Client: The target is an AMP-dependent synthetase/ligase domain-containing protein from Lachnospiraceae, possibly just one domain of it: MVRKKIGVVMETIQEKIEKSFKENSPRIAIKKGEKNTTYSELYNEVKILSFNISNVWPEQRKYLLVWCDEIENTIKALLACLLSNNIAIPISKDYTEERIQHLQETYTIDGILVDRDKKMVLKILDF

The starting design is a 63-residue minibinder: MPEWDDDEAYLEAFAAWNIEANEEDMSPEELQKMFEEMAKKYKFPKRFEYLFQFFFYILKGIV

Predicted complex (target, then binder):
Amino acid sequence: MVRKKIGVVMETIQEKIEKSFKENSPRIAIKKGEKNTTYSELYNEVKILSFNISNVWPEQRKYLLVWCDEIENTIKALLACLLSNNIAIPISKDYTEERIQHLQETYTIDGILVDRDKKMVLKILDF
Amino acid sequence: MPEWDDDEAYLEAFAAWNIEANEEDMSPEELQKMFEEMAKKYKFPKRFEYLFQFFFYILKGIV
Repeated sequence: MVRKKIGVVMETIQEKIEKSFKENSPRIAIKKGEKNTTYSELYNEVKILSFNISNVWPEQRKYLLVWCDEIENTIKALLACLLSNNIAIPISKDYTEERIQHLQETYTIDGILVDRDKKMVLKILDF
Repeated sequence: MPEWDDDEAYLEAFAAWNIEANEEDMSPEELQKMFEEMAKKYKFPKRFEYLFQFFFYILKGIV
């Protein structure tokens, strides 16, 4: 649902993200060592992740922890949650499984996005 | 475990930031300002401030 101010059509956060990536498409968004990721490449990855999140939680507004080793994966997860209209809560990679279990038991946490494993691929774990 | 005592405040603040980002027509600059105010009020760990500096840099499209 698009929110409207009186007399002005509002831009959603999803539209703002799309506009930013479209306007900067060939530029470098992430520079890590000798590897560069363009805005175009990053957006493609983010859209795929956003689609996958929406398939798991079509209702939206899920509270999702983001527990990633790599900062670029954290960025992808944050953007994907915004695009899928979900609530991303990044936590330090130094959190223990015990601390995460405590969060899950104490608060409404619907899932977690992780990049643990050698593949550096974001995984969605439904709680 | 002392660090766990701060989790509630962090979770609530960051959830509020996400909700505002989805419900209000806020520019990337306004979103960053709100994040910075919440980080100051709730004394976010420095590591999250660095992460979000990078996130907003990307979102604003500054190379």

Where do they meet?

Consultant: The binder's first helix lies along the target's Ile87 to Pro90 strand and reaches Arg99 and Tyr107. Its third helix covers a nonpolar patch including target Ile71, Ile75 and Leu78, and the loop after the first helix passes target Lys16. Every structure and outcome here comes from prediction, with nothing measured in a lab.

Client: Taking that design as the baseline, what about phenylalanine in place of Tyr10 and asparagine in place of Asp25?

Consultant: That mutant scores below the baseline. Tyr10 rests against target Ile89 and Pro90 and hydrogen-bonds to the Pro90 backbone, while phenylalanine, lacking the hydroxyl, holds no lasting contact. Neutral Asn25 gives up a salt bridge to target Lys16. Either loss could be responsible.

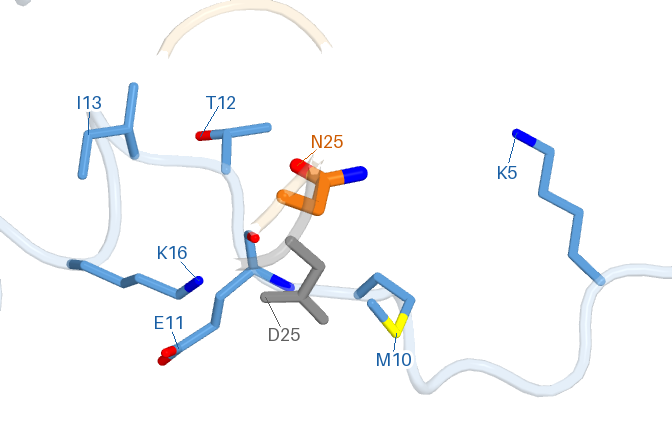
Asparagine in place of Asp25 near target Met10 and Lys16, with the old side chain gray, the new one orange and target residues blue. In every panel, a dashed line is a polar contact in that particular model; only those that persist from model to model count as bonds in the text.

Client: And asparagine in place of Trp4, with leucine in place of Phe14?

Consultant: The pair is predicted to be neutral. Trp4 lies against target Glu98, Arg99 and His102, whereas asparagine keeps to Arg99 and hydrogen-bonds to it. Leu14 loses target Ala88 but still covers Ile89 and Pro90, so a smaller nonpolar side chain seems adequate there.

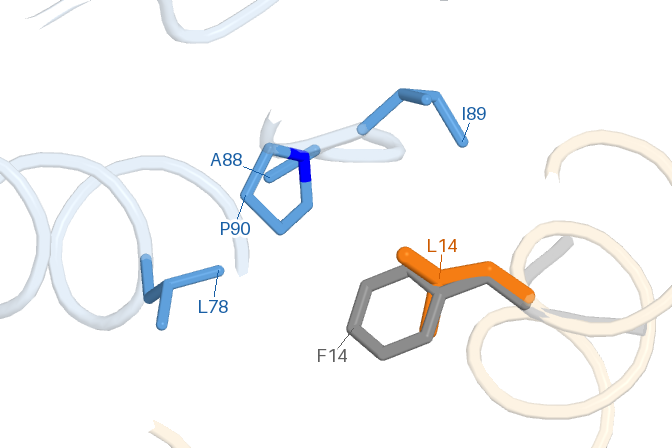
Leucine in place of Phe14, with target Ala88, Ile89 and Pro90.

Client: How does aspartate in place of Glu8 fare?

Consultant: It scores level with the baseline, which stays unchanged. The shorter acid still touches target Tyr107 and adds a hydrogen bond to it, with no evident benefit.

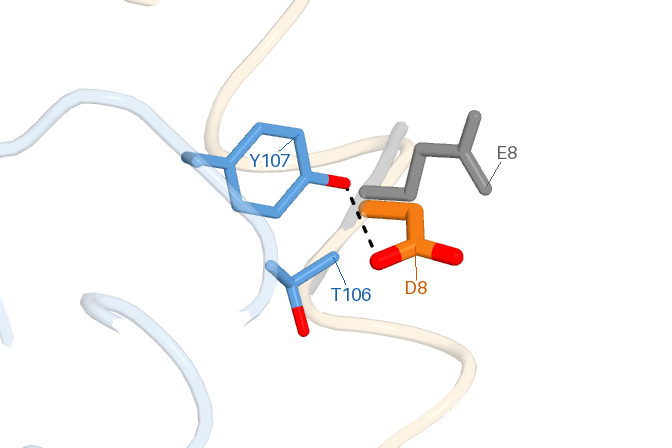
Aspartate in place of Glu8, beside target Thr106 and Tyr107.

Client: What about tyrosine in place of Leu59, in the third helix?

Consultant: The calculation disfavors it. Leucine sits against target Ile17, and its backbone hydrogen-bonds to target Ser20. Tyrosine loses both and meets target Ile13 and Lys16 instead. The larger ring probably cannot settle where leucine fits.

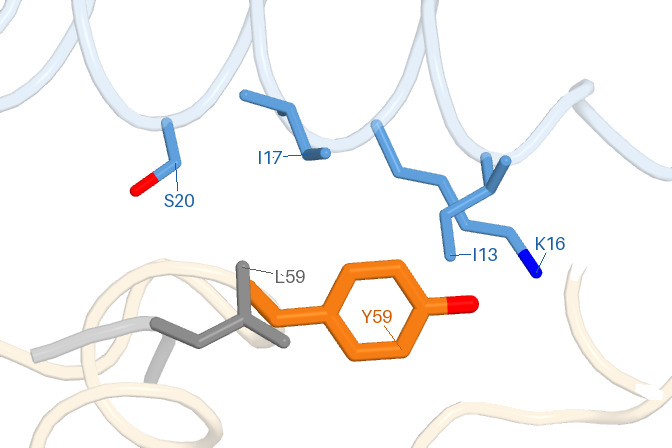
Tyrosine in place of Leu59, with target Ile13, Lys16, Ile17 and Ser20.

Client: And proline in place of Met26, in the loop?

Consultant: That is predicted to be beneficial, and it becomes the baseline. Met26 offers a backbone hydrogen bond to target Lys16, while proline nestles against target Ile13. Neighboring binder Asp25 trades its salt bridge for contact with target Thr12 and a hydrogen bond to the Ile13 backbone. Proline restricts backbone rotation, so it may hold the loop in a shape that suits this surface.

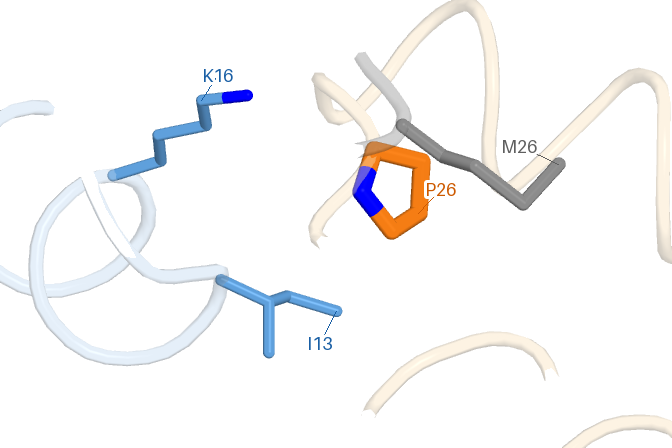
Proline in place of Met26, near target Ile13 and Lys16.

Client: From there, what of alanine in place of Pro26 and tyrosine in place of Arg47?

Consultant: This mutant is less likely to bind, by the model. Alanine leaves target Ile13 and only grazes Lys16. Arg47 hydrogen-bonds to target Ser92 and leans on Lys93, whereas tyrosine here just brushes target Ile71. Both positions lose contact, so neither can be singled out.

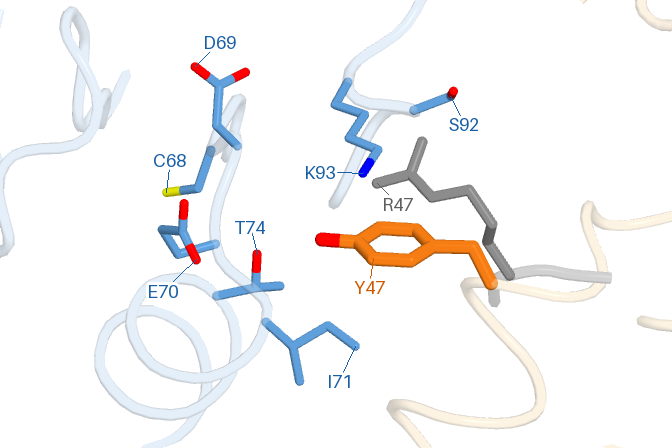
Tyrosine in place of Arg47, with target Ile71, Ser92 and Lys93.

Client: What does glutamate in place of Phe14 do?

Consultant: It is predicted to be severely damaging, and the model finds no reliable placement for the binder. Phe14 covers target Pro90. Burying a carboxylate against that nonpolar ring would strip away its water with little in return, which may be why glutamate fares so differently from leucine.

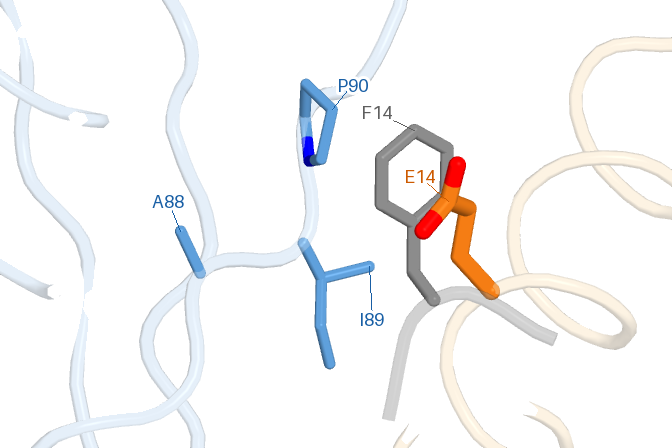
Glutamate in place of Phe14, with target Ala88, Ile89 and Pro90.

Client: Suppose we put valine in place of Asp25 and leucine in place of Arg47?

Consultant: The mutant scores far below the baseline, with no trustworthy arrangement of the complex. Asp25 hydrogen-bonds to the target's Ile13 backbone, and Arg47 to its Ser92. Neither new side chain can form such bonds, a plausible cost, though their shares cannot be separated.

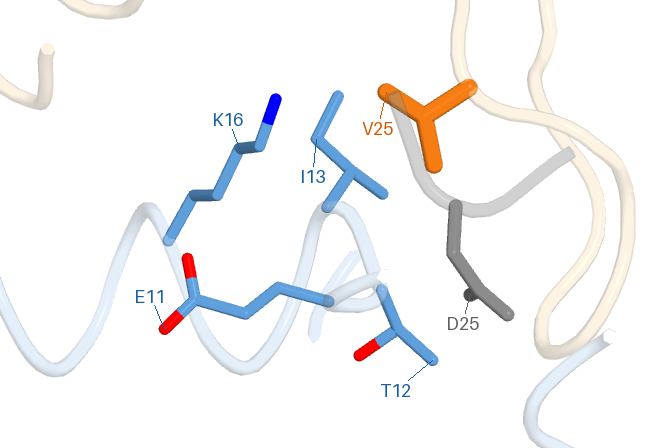
Valine in place of Asp25, near target Thr12, Ile13 and Lys16.

Client: How about glutamine in place of Asn22 and tyrosine in place of Phe48?

Consultant: They are predicted to be tolerated, without displacing the baseline. Asn22 hydrogen-bonds to target Gln14, while the longer glutamine reaches target Arg61, Asn85 and the Asn86 backbone. Meanwhile Tyr48 only skims target Pro90, Ile91 and Ser92, where phenylalanine sits snugly. A gain and a loss may be cancelling.

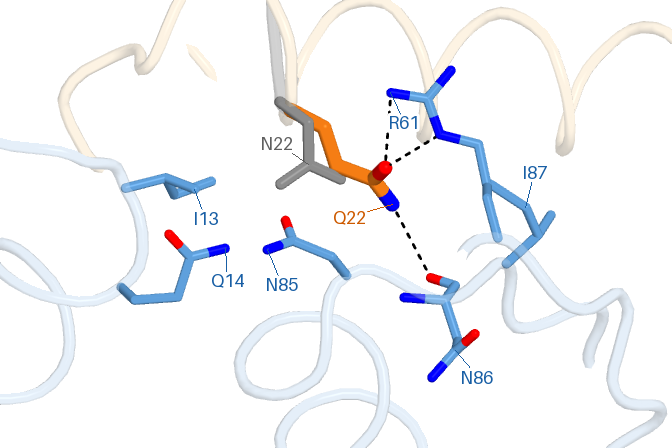
Glutamine in place of Asn22, with target Gln14, Arg61, Asn85 and Asn86.

Client: And proline in place of Glu24?

Consultant: The calculation strongly disfavors it. Glu24 has no persistent target contact in the baseline, and proline gains one with target Met10. However, binder Asp25 loses its backbone hydrogen bond to target Lys16, and binder Leu31 leaves target Ile13. Position 24 still belongs to the first helix, where proline, lacking an amide hydrogen, may distort the backbone and displace what follows.

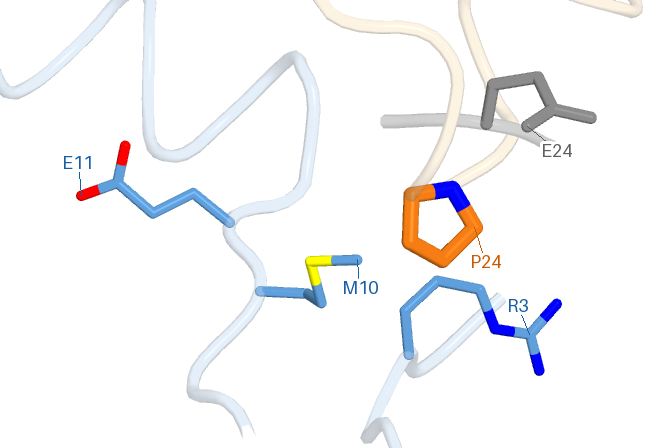
Proline in place of Glu24, near target Arg3, Met10 and Glu11.

Client: What happens with tyrosine in place of Phe14 and asparagine in place of Phe55?

Consultant: The combination is predicted to be highly deleterious, leaving the binder's position uncertain. Phe55 fills the patch formed by target Ile75, Leu78, Leu79 and Leu82, which small, polar asparagine would cover poorly. Tyr14 also brings a hydroxyl toward target Pro90, so either mutation could contribute.

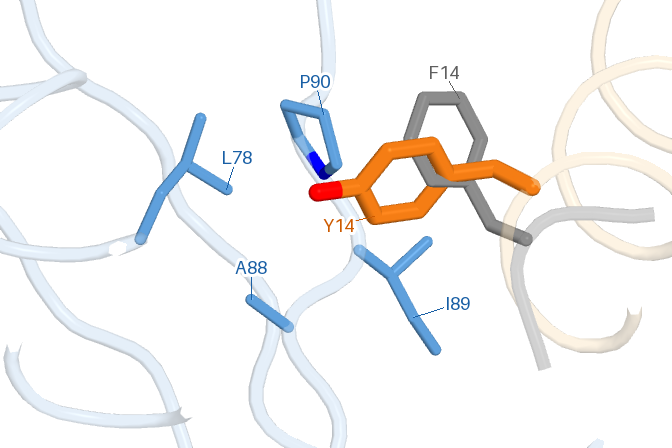
Tyrosine in place of Phe14, with target Leu78, Ile89 and Pro90.

Client: What about phenylalanine in place of Leu11?

Consultant: It is predicted to be neutral, so leucine stays. The ring keeps leucine's contacts with target Ile89, Leu103 and Tyr107 and extends to Tyr63, Leu65 and Ile109. But binder Asp7 loses target Leu103, and binder Ala15 loses target Tyr63. There seems to be room for bulk, without reward.

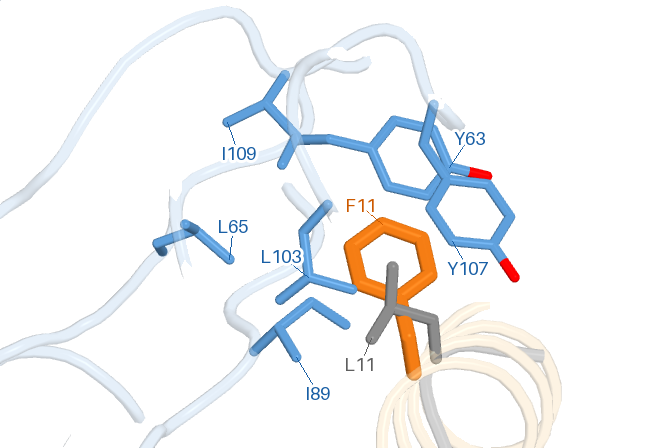
Phenylalanine in place of Leu11, among target Tyr63, Ile89, Leu103 and Tyr107.

Client: And isoleucine in place of Glu8, with glutamate in place of Phe14?

Consultant: That is much less likely to bind, by the model, and no dependable complex emerges. Glu8 touches target Tyr107, and Phe14 covers target Pro90. Glutamate at 14 does comparable harm alone, so we learn only that isoleucine does not rescue it.

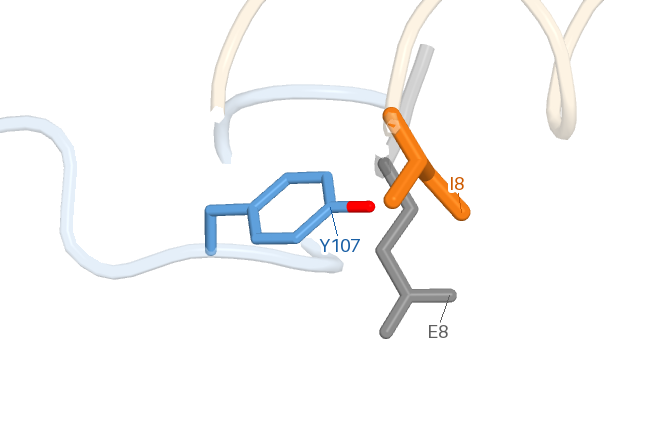
Isoleucine in place of Glu8, beside target Tyr107.

Client: How about histidine in place of Tyr10 and arginine in place of Leu11?

Consultant: This scores far below the baseline, and the model cannot place it with confidence. Histidine may be too short to reproduce tyrosine's hydrogen bond to the target's Pro90 backbone. Arginine would bring a charge among target Ile89, Leu103 and Tyr107, where nonpolar leucine and phenylalanine both fit. Either could be costly.

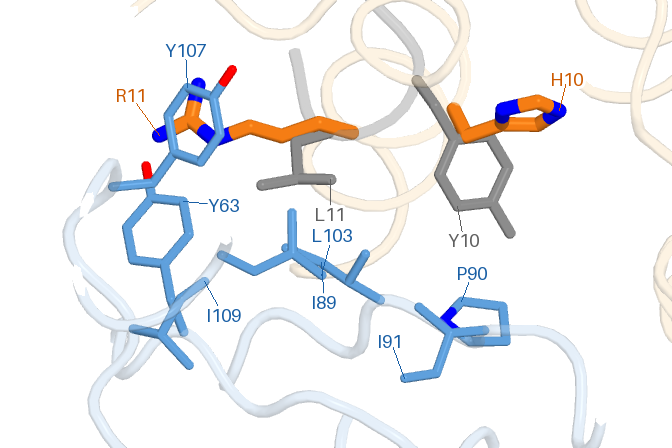
Histidine in place of Tyr10 and arginine in place of Leu11, laid onto the earlier design's pose near target Ile89, Pro90, Leu103 and Tyr107.

Client: What about glutamine in place of Asn22 together with tyrosine in place of Arg47?

Consultant: The pair is predicted to be advantageous and becomes the baseline. Gln22 trades target Gln14 for hydrogen bonds to Arg61 and the Asn86 backbone, and touches Leu82 and Asn85. Tyr47 lies against target Ile71 and Lys93 and hydrogen-bonds to the Lys93 backbone, removing arginine's positive charge from beside that lysine. Binder Glu23 also gains a salt bridge to target Arg61. Each mutation brings no gain in its earlier pairing, so context seems to matter, and neither earns sole credit.

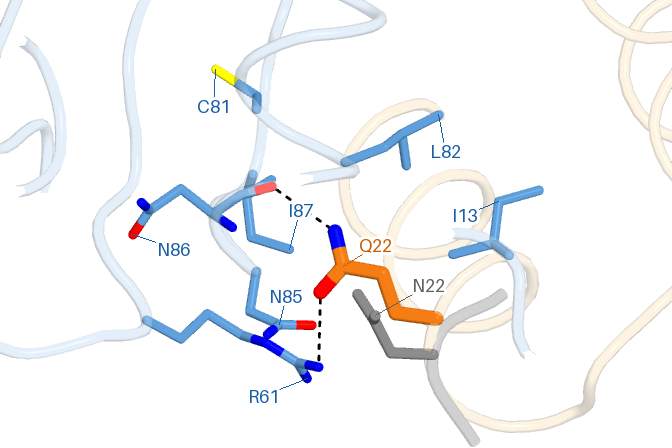
Glutamine in place of Asn22, with target Arg61, Leu82, Asn85 and Asn86.

Client: And glutamine in place of Asn18?

Consultant: The calculation disfavors it. Like asparagine, glutamine touches target Ile87 and hydrogen-bonds to the Ala88 backbone. But binder Phe14 loses target Ile89, Gln22 loses target Leu82, and Glu23 loses its salt bridge. The extra length may nudge the helix out of position.

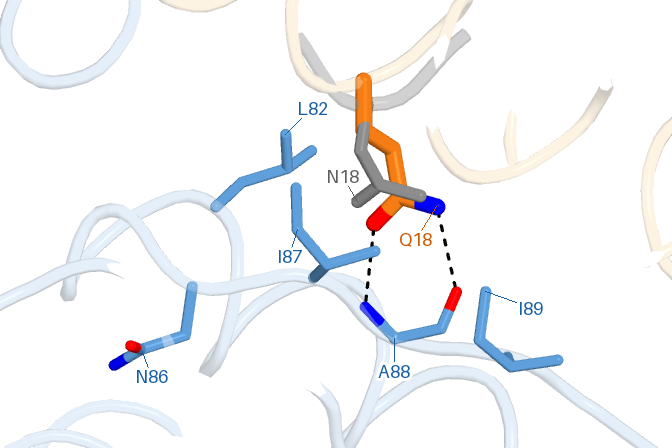
Glutamine in place of Asn18, with target Ile87, Ala88 and Ile89.

Client: Which design comes out best overall?

Consultant: The one carrying Gln22, Pro26 and Tyr47. It scores far above the start, with a confidently predicted interface: MPEWDDDEAYLEAFAAWNIEAQEEDPSPEELQKMFEEMAKKYKFPKYFEYLFQFFFYILKGIV

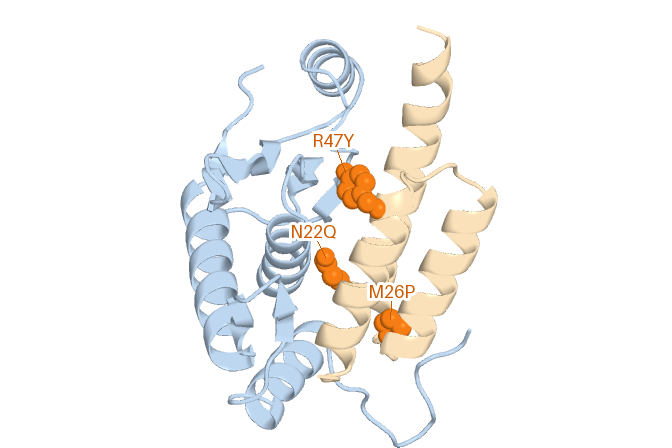
The whole final complex, with the target pale blue, the binder pale orange and side chains that differ from the start as orange spheres.

Client: So what does this target want from a binder?

Consultant: The predictions favor nonpolar cover over the target's Ile89 and Pro90 and its Ile71 to Leu82 helix. That means phenylalanine or perhaps leucine at binder position 14, either one at 11, and leucine rather than tyrosine at 59. Binder Phe48, Leu51, Phe52, Phe54 and Phe55 line the same core, though none is tested alone.

Around it, they favor side chains of the proper length to hydrogen-bond to the target's backbone: binder Tyr10, Asn18, and Gln22 paired with Tyr47. Proline suits loop position 26, while positions 4 and 8 appear more forgiving.

They argue against charge at 14 and proline at 24 and, less certainly because these come in pairs, against charge at 11, a small polar residue at 55, and nonpolar residues at 25 and 47 together. Extra contacts are not enough if neighboring residues lose theirs.